Nanobody substitutions against 7,8-dihydroneopterin aldolase

The target was 7,8-dihydroneopterin aldolase from Acidobacteriota: MDQVFIHRLETYCIVGVNPWEREVQQKVCLDIVMDCSTREAAADDDMAKAVDYRAVAKAVLDLVTNSRFYLVEALAEAVAKLILEVQPRVQAVTVTVSKPGAVRFAQEVGVRIRREREKPQ

The starting nanobody, numbered sequentially like the target, was: EVQLVESGGGLVQTGGSLRLSCTASGSGFDFLYQGWYRQVPGTQYELVAGITIGGLKYYEDSVKGRFTISRDNAKNTLYLQMNSLKPEDTGMYYCAGLSIYSSTFSWGQGTQVTVSS

Co-folded model of the target and the binder:
């Protein structure tokens, strides 16, 4: 399946369980991969039929910057849900949330999740 | 624990208008994202309109130009102004929100909108 992606979207937010983490913003980096067909947009050269990656990036930054989750897993889940809600053409999203420099001797640590659009109840 | 209560639904003729309201009560009134959803029985929920905490707005293609989402933070109330209503807009309308403290959505009980020809 075709993919639209946003690579290394960076911002700061409150995240973590330690008391000091509740008071100090930490740098987080997001990688977003959205599974969708690009054929219809390309056929007509029509932006209205494309996934709007600028709108996605803006919405994700707004969410993350204002979030206060304890776990990067919860942050990643919230980001994935937001994208699926605001971009109906996206069939599945892979979200990676990482904390650069958070662990000595590791360049970054984090979580990668994949969420597919759920079927009707 | 946040509770969402919709109101403003009803019966209206084609071309008419309705304004839906969704009032949040309890704790945690800060939402990272809120939206209006609708459902025709036997189908999945469809996003009608959404708004982020920063005020970015999203609309399903069939309602663009006719519906307007807005939020009054002082009243903890989300609105959906629905103009130029069509029979295809008929359905159960729900408000939902992703709170600043939870990765799961809170949902209201819904309000019925019926558009007659």
């Amino acid at each position: 399946m075709d993919q639209v992606f946003i690579h290394r979207l960076e911002t700061y937010c409150i995240v973590g369980v330690n008391p000091w983490e509740r008071e100090v913003q930490q740098k987080v980096c997001l990688d977003i991969v959205m599974d969708c067909s690009t054929r219809e947009a390309a056929a007509d050269d029509d932006m209205a039929k494309a996934v709007d990656y600028r709108a996605v990036a803006k919405a994700v930054l707004d969410l993350v910057t204002n979030s206060r989750f304890y776990l990067v897993e919860a942050l990643a889940e919230a980001v994935a849900k937001l994208i699926l809600e605001v971009q109906p053409r996206v069939q599945a999203v892979t979200v990676t949330v990482s904390k650069p420099g958070a662990v000595r001797f590791a360049q970054e640590v984090g979580v990668r999740i994949r969420r597919e659009r759920e079927k009707p109840q | 624990e946040v509770q969402l209560v919709e109101s403003g639904g009803g019966l209206v003729q084609t071309g008419g208008s309705l304004r839906l309201s969704c009032t949040a009560s309890g704790s945690g009134f800060d939402f990272l994202y809120q939206g209006w959803y609708r459902q025709v029985p036997g189908t999945q929920y469809e996003l009608v309109a959404g708004i982020t905490i920063g005020g970015l707005k999203y609309y399903e293609d069939s309602v663009k130009g006719r519906f307007t989402i807005s939020r009054d933070n002082a009243k903890n109330t989300l609105y959906l102004q629905m103009n130029s209503l069509k029979p295809e807009d008929t359905g159960m309308y729900y408000c939902a929100g992703l709170s600043i403290y939870s990765s799961t959505f809170s949902w209201g009980q819904g309000t019925q909108v019926t558009v007659s020809s």

All structures and outcomes described here came from computation, and no affinity was measured.

The first step, T52R/L56D, was predicted to weaken binding relative to the starting design. The binder's T52 had hydrogen-bonded to target D62, and its L56 had rested against target K58. The new charges looked complementary to those partners, but the variant could not be placed reliably, so there was no evidence that either pair formed.

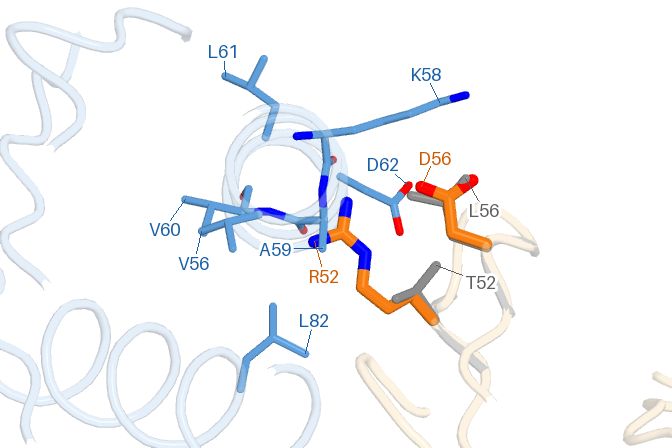
T52R/L56D overlaid on the earlier pose near target K58 and D62, with old side chains gray, new ones orange and target residues blue. Dashes in these pictures mark polar contacts in a single prediction; the discussion ignores those that don't recur across predictions.

With T52H/L98V, the complex was expected to be less stable. Histidine put a ring in place of the small hydroxyl side chain facing target D62, while valine shortened the leucine that had reached target A78. The binding mode was again uncertain, and neither substitution could be singled out.

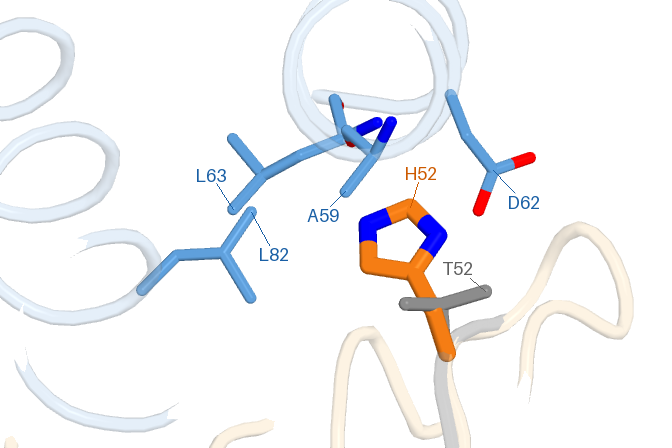
T52H overlaid on the earlier pose near target A59, D62 and L63.

For Y33V/L98F, predicted affinity declined. The binder's Y33 had covered target L82, E85 and V86, a span valine could hardly match, and phenylalanine added bulk opposite target A78. Without a dependable pose, lost coverage and crowding remained only possibilities.

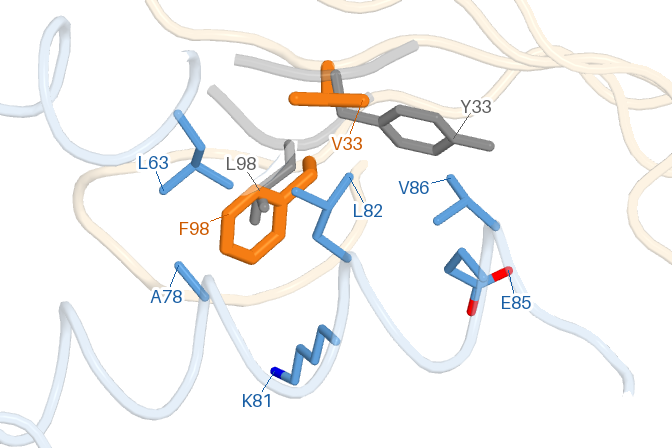
Y33V/L98F overlaid on the earlier pose near target A78, L82, E85 and V86.

The L32I/L56T/S103D variant also lost affinity in the model and had no well-defined placement. The binder's L32 had fitted against target L63, N66, S67 and F69, and L56 against target K58. Its S103 had touched target A74 and E77 and made a backbone hydrogen bond to K81. An aspartate there might have been repelled by E77, though the other substitutions could equally have been responsible.

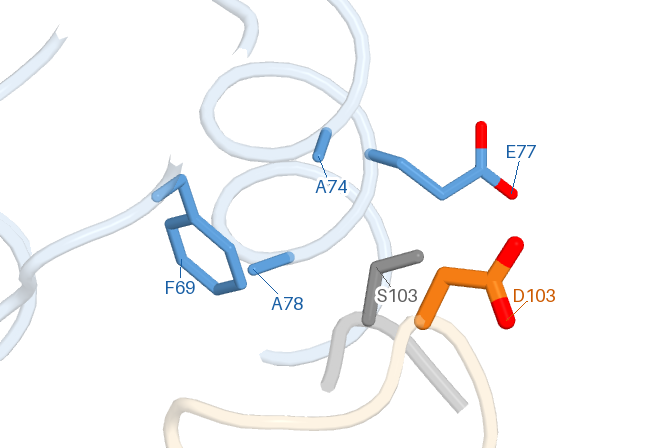
S103D overlaid on the earlier pose near target A74, E77 and A78.

I53V left predicted engagement about the same and was not kept. The smaller side chain still met target N66, and the residue added packing and a backbone hydrogen bond to target D62, while the binder's S103 lost target A74. This position apparently tolerated the loss of one carbon.

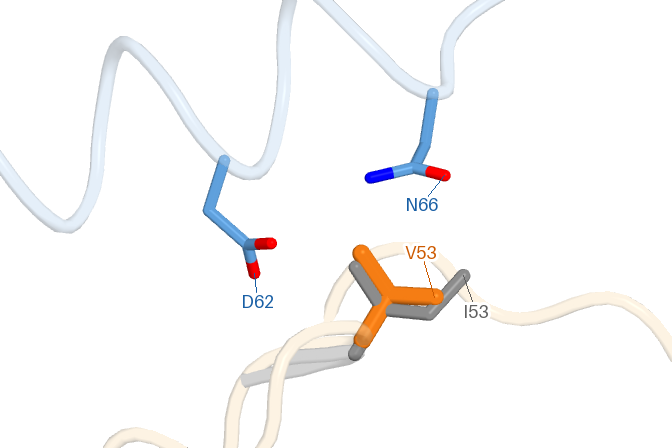
I53V beside target D62 and N66.

Introducing T52K/S103M/T104D made modelled binding worse, and no trustworthy pose emerged. It replaced the binder's threonine at target D62, its serine beside target A74 and E77, and a threonine that only grazed target K81. Arginine, histidine and lysine at binder position 52 had now each accompanied a decline, suggesting limited room, although none was tried alone.

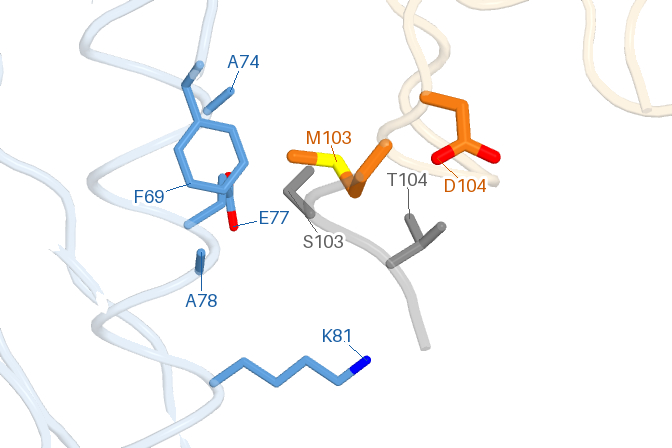
S103M/T104D near target A74, E77 and K81.

With S102R, the complex was predicted to be more stable, and this became the best design so far. Both serine and arginine merely brushed target F69, so the contacts did not explain the gain.

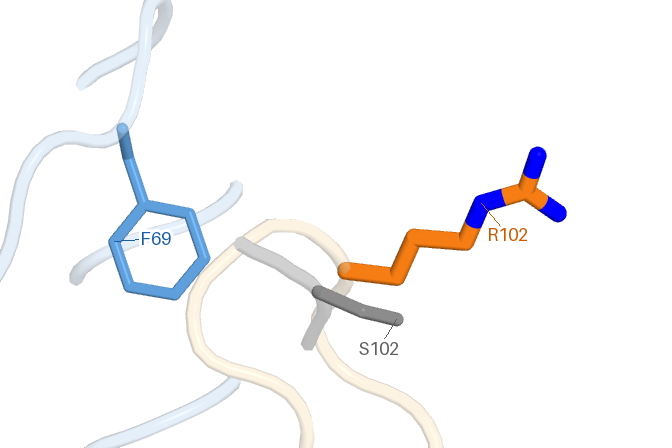
S102R near target F69.

Next, Y58F/R102K/S103P brought a large rise in predicted affinity, and all three were carried forward. The binder's P103 retained the contacts with target A74 and E77 and the backbone hydrogen bond to K81, and added A78. Proline's compact ring plausibly suited these small helical alanines and may have stiffened CDR3. The binder's F58 kept target A59 but lost V86, while K102 stayed at the fringe of target F69. No variant isolated the source of the gain.

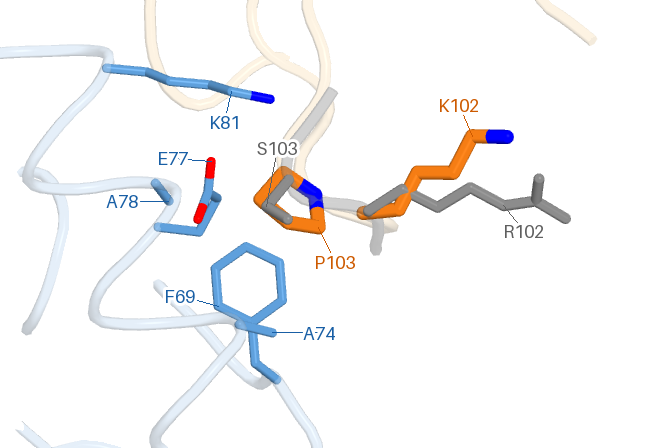
S103P and R102K near target F69, A74, E77, A78 and K81.

The F58N variant showed essentially no change in computed affinity, so phenylalanine stayed. Asparagine exchanged a contact with target A59 for one with V86, which suggested that the binder did not need an aromatic ring here.

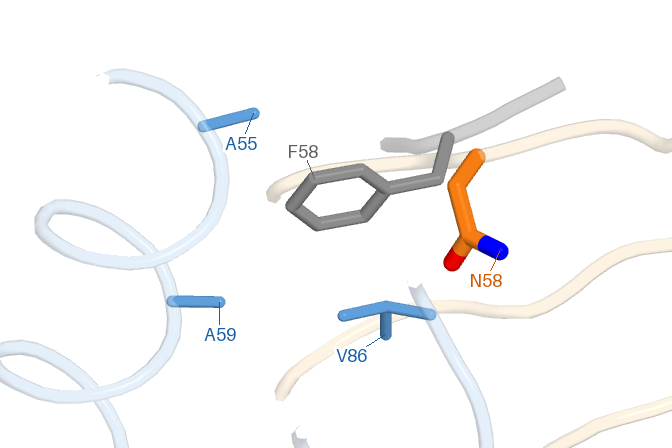
F58N among target A55, A59 and V86.

When the binder took on L56W/L98F/F105N, its predicted engagement was impaired. Its W56 still met only target K58, and F98 reached target L63 and K81 as well as A78. However, its F105 had lain against target K81 and E85, whereas N105 scarcely reached K81, and P103 lost target A74. The missing hydrophobic cover over K81 and E85 may have mattered, as may crowding by the new rings.

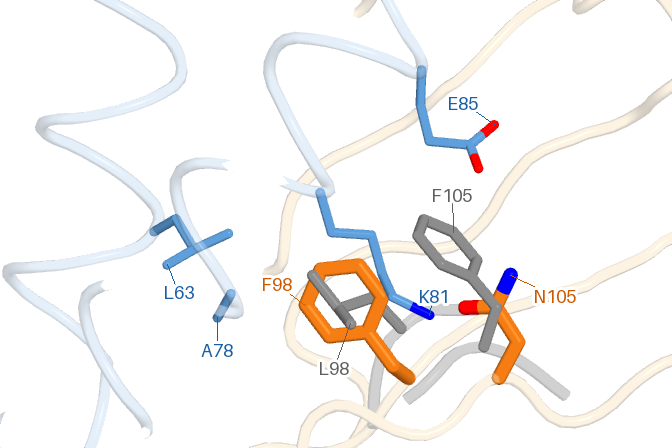
L98F and F105N near target L63, A78, K81 and E85.

Making L56I/F58L improved modelled binding, and the pair joined the best design so far. The binder's I56 touched target D62 as well as K58, and L58 lay against target V86 instead of A59. Elsewhere, its L47 gained target V86, T52 gained target A59, and Y37 moved its hydrogen bond from the side chain of target E85 to the backbone. The two aliphatic side chains seemed to let this face settle more snugly, though their shares could not be separated.

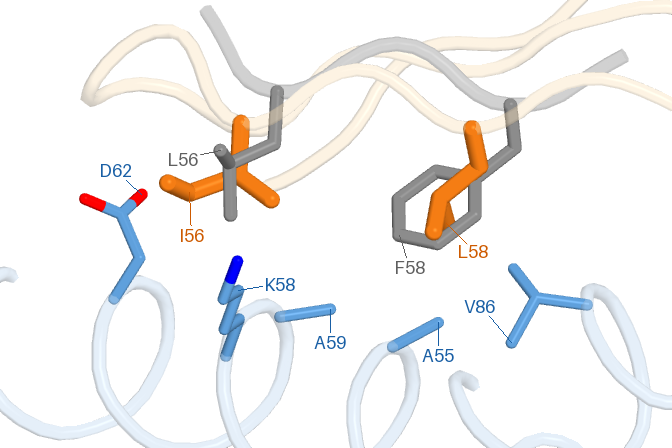
L56I/F58L near target K58, A59, D62 and V86.

With F105L alone, the complex was expected to be less stable. Leucine still contacted target K81 and E85, but the binder's P103 lost its backbone hydrogen bond to K81, I56 lost target K58, and Y37 returned to the E85 side chain. The broad phenylalanine ring probably supported the wider fit in a way that leucine could not.

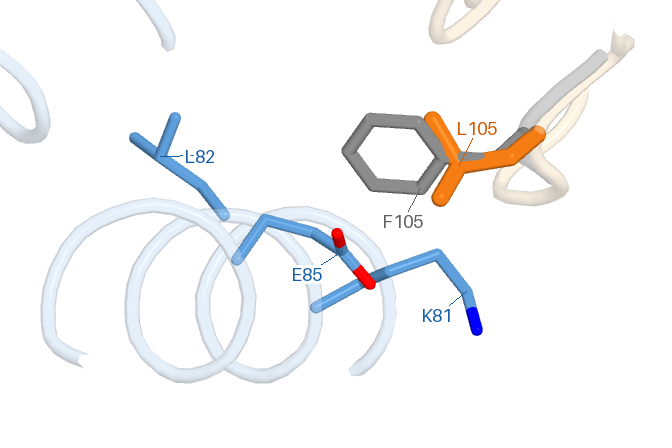
F105L beside target K81, L82 and E85.

For G54S/L98P/P103V, predicted affinity fell sharply. The binder's S54 hydrogen-bonded to target D62, as glycine had through its backbone, but P98 gave up target A78 and found no lasting partner. Its V103 gained target F69 while losing A74 and the hydrogen bond to K81. The binder's Y33 picked up target L63 and an E85 hydrogen bond, but both Y33 and L47 left target V86. Moving a proline within CDR3 may have reshaped the loop and shifted the whole face.

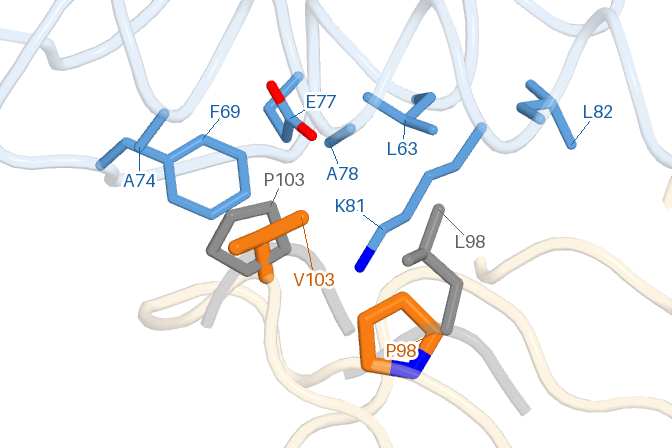
P103V and L98P near target F69, A74, A78 and K81.

The I56D/Y101V variant lost affinity in the prediction. The binder's D56 formed a salt bridge with target K58 but dropped isoleucine's contact with D62, and W107 gained target E85. Binder position 101 remained marginal to target F69. The nearby negative charge of D62 might have offset the salt bridge, but removing the tyrosine could also have been costly.

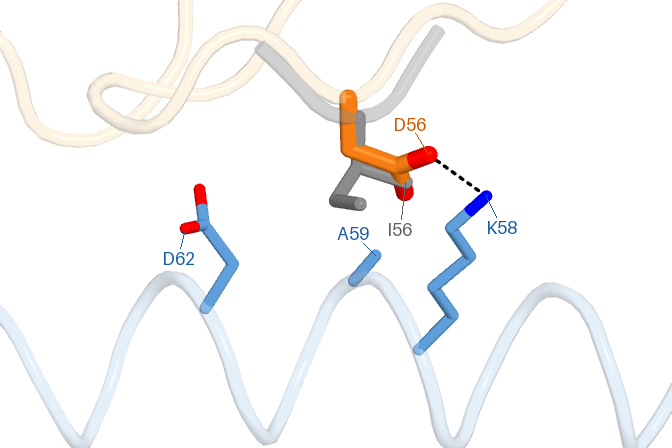
I56D near target K58, A59 and D62.

Under I56R/P103I, modelled engagement was severely impaired. The binder's R56 placed a positive charge close to target K58 and lost D62. Its I103 added packing on target F69 and K81 but, like valine, lacked the backbone hydrogen bond to K81. The binder's L32 also lost target N66, and Y37 lost its packing and backbone bond at target E85, bonding to the side chain instead. Repulsion and an altered loop were both plausible causes.

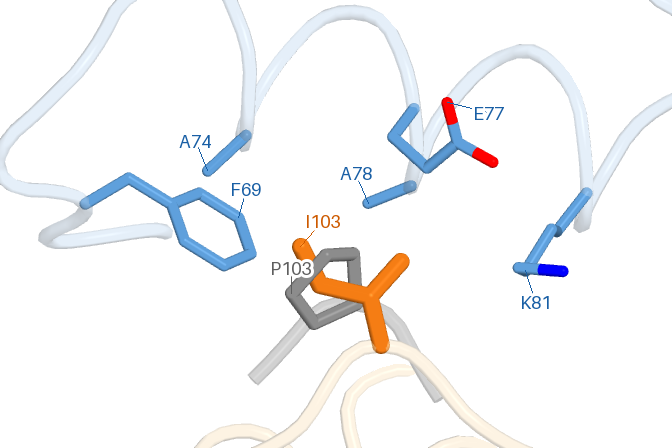
P103I near target F69, A74, E77, A78 and K81.

Introducing Y33F/L58F/I100P was predicted to weaken binding. The binder's F33 kept target L82 and V86, F58 added target A59 to V86, and position 100 went from grazing target N66 and F69 to grazing F69 alone. Meanwhile, its L47 lost target V86, T52 lost its packing on target D62, and Y37 reverted to the E85 side chain. This partly undid the fit seen with L56I/F58L, consistent with a preference for leucine, although the other substitutions confounded that reading.

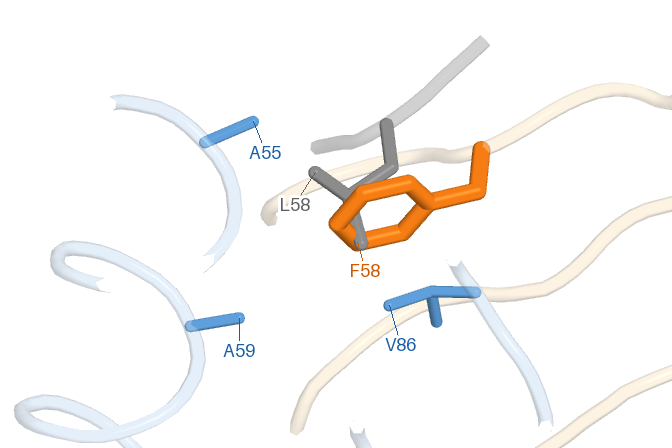
L58F near target A55, A59 and V86.

The best design overall carried L56I/Y58L/S102K/S103P. It had a confidently modelled interface and was predicted to bind far better than the start. Its sequence was: EVQLVESGGGLVQTGGSLRLSCTASGSGFDFLYQGWYRQVPGTQYELVAGITIGGIKLYEDSVKGRFTISRDNAKNTLYLQMNSLKPEDTGMYYCAGLSIYKPTFSWGQGTQVTVSS

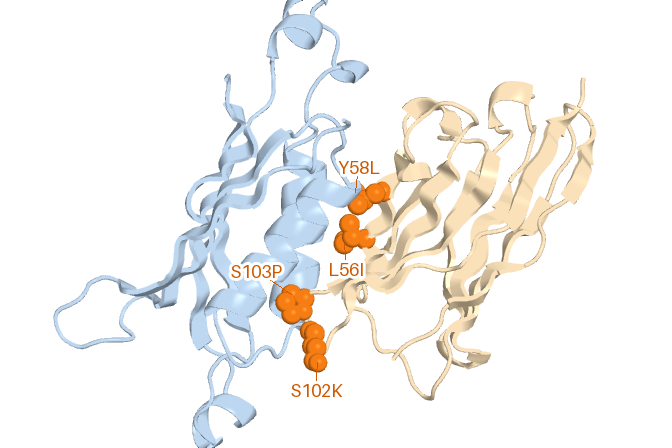
The final complex, with the target pale blue, the binder pale orange and side chains that differ from the start as orange spheres.

The predictions favored compact, largely nonpolar side chains against this target's helices. In the binder's CDR2, that meant I56 against target K58 and D62, L58 against V86, and small T52 and G54 hydrogen-bonding to D62. In CDR3, they favored L98 at target A78, P103 over A74, E77 and A78 with its backbone bond to K81, and aromatic F105 across K81 and E85, the preference most directly tested. A basic residue at binder position 102 was favored for reasons the contacts left unclear. The binder's L32 against target L63 and F69, Y33 against L82 and V86, L47 against V86, and Y37 and Y45 hydrogen-bonding to E85 completed the core.

The predictions argued against shrinking the binder's F105 and, less certainly because the substitutions came in groups, against large residues at its position 52, charges at 56, and replacing L98 or P103. Extra contacts or a new salt bridge did not by themselves ensure better predicted binding.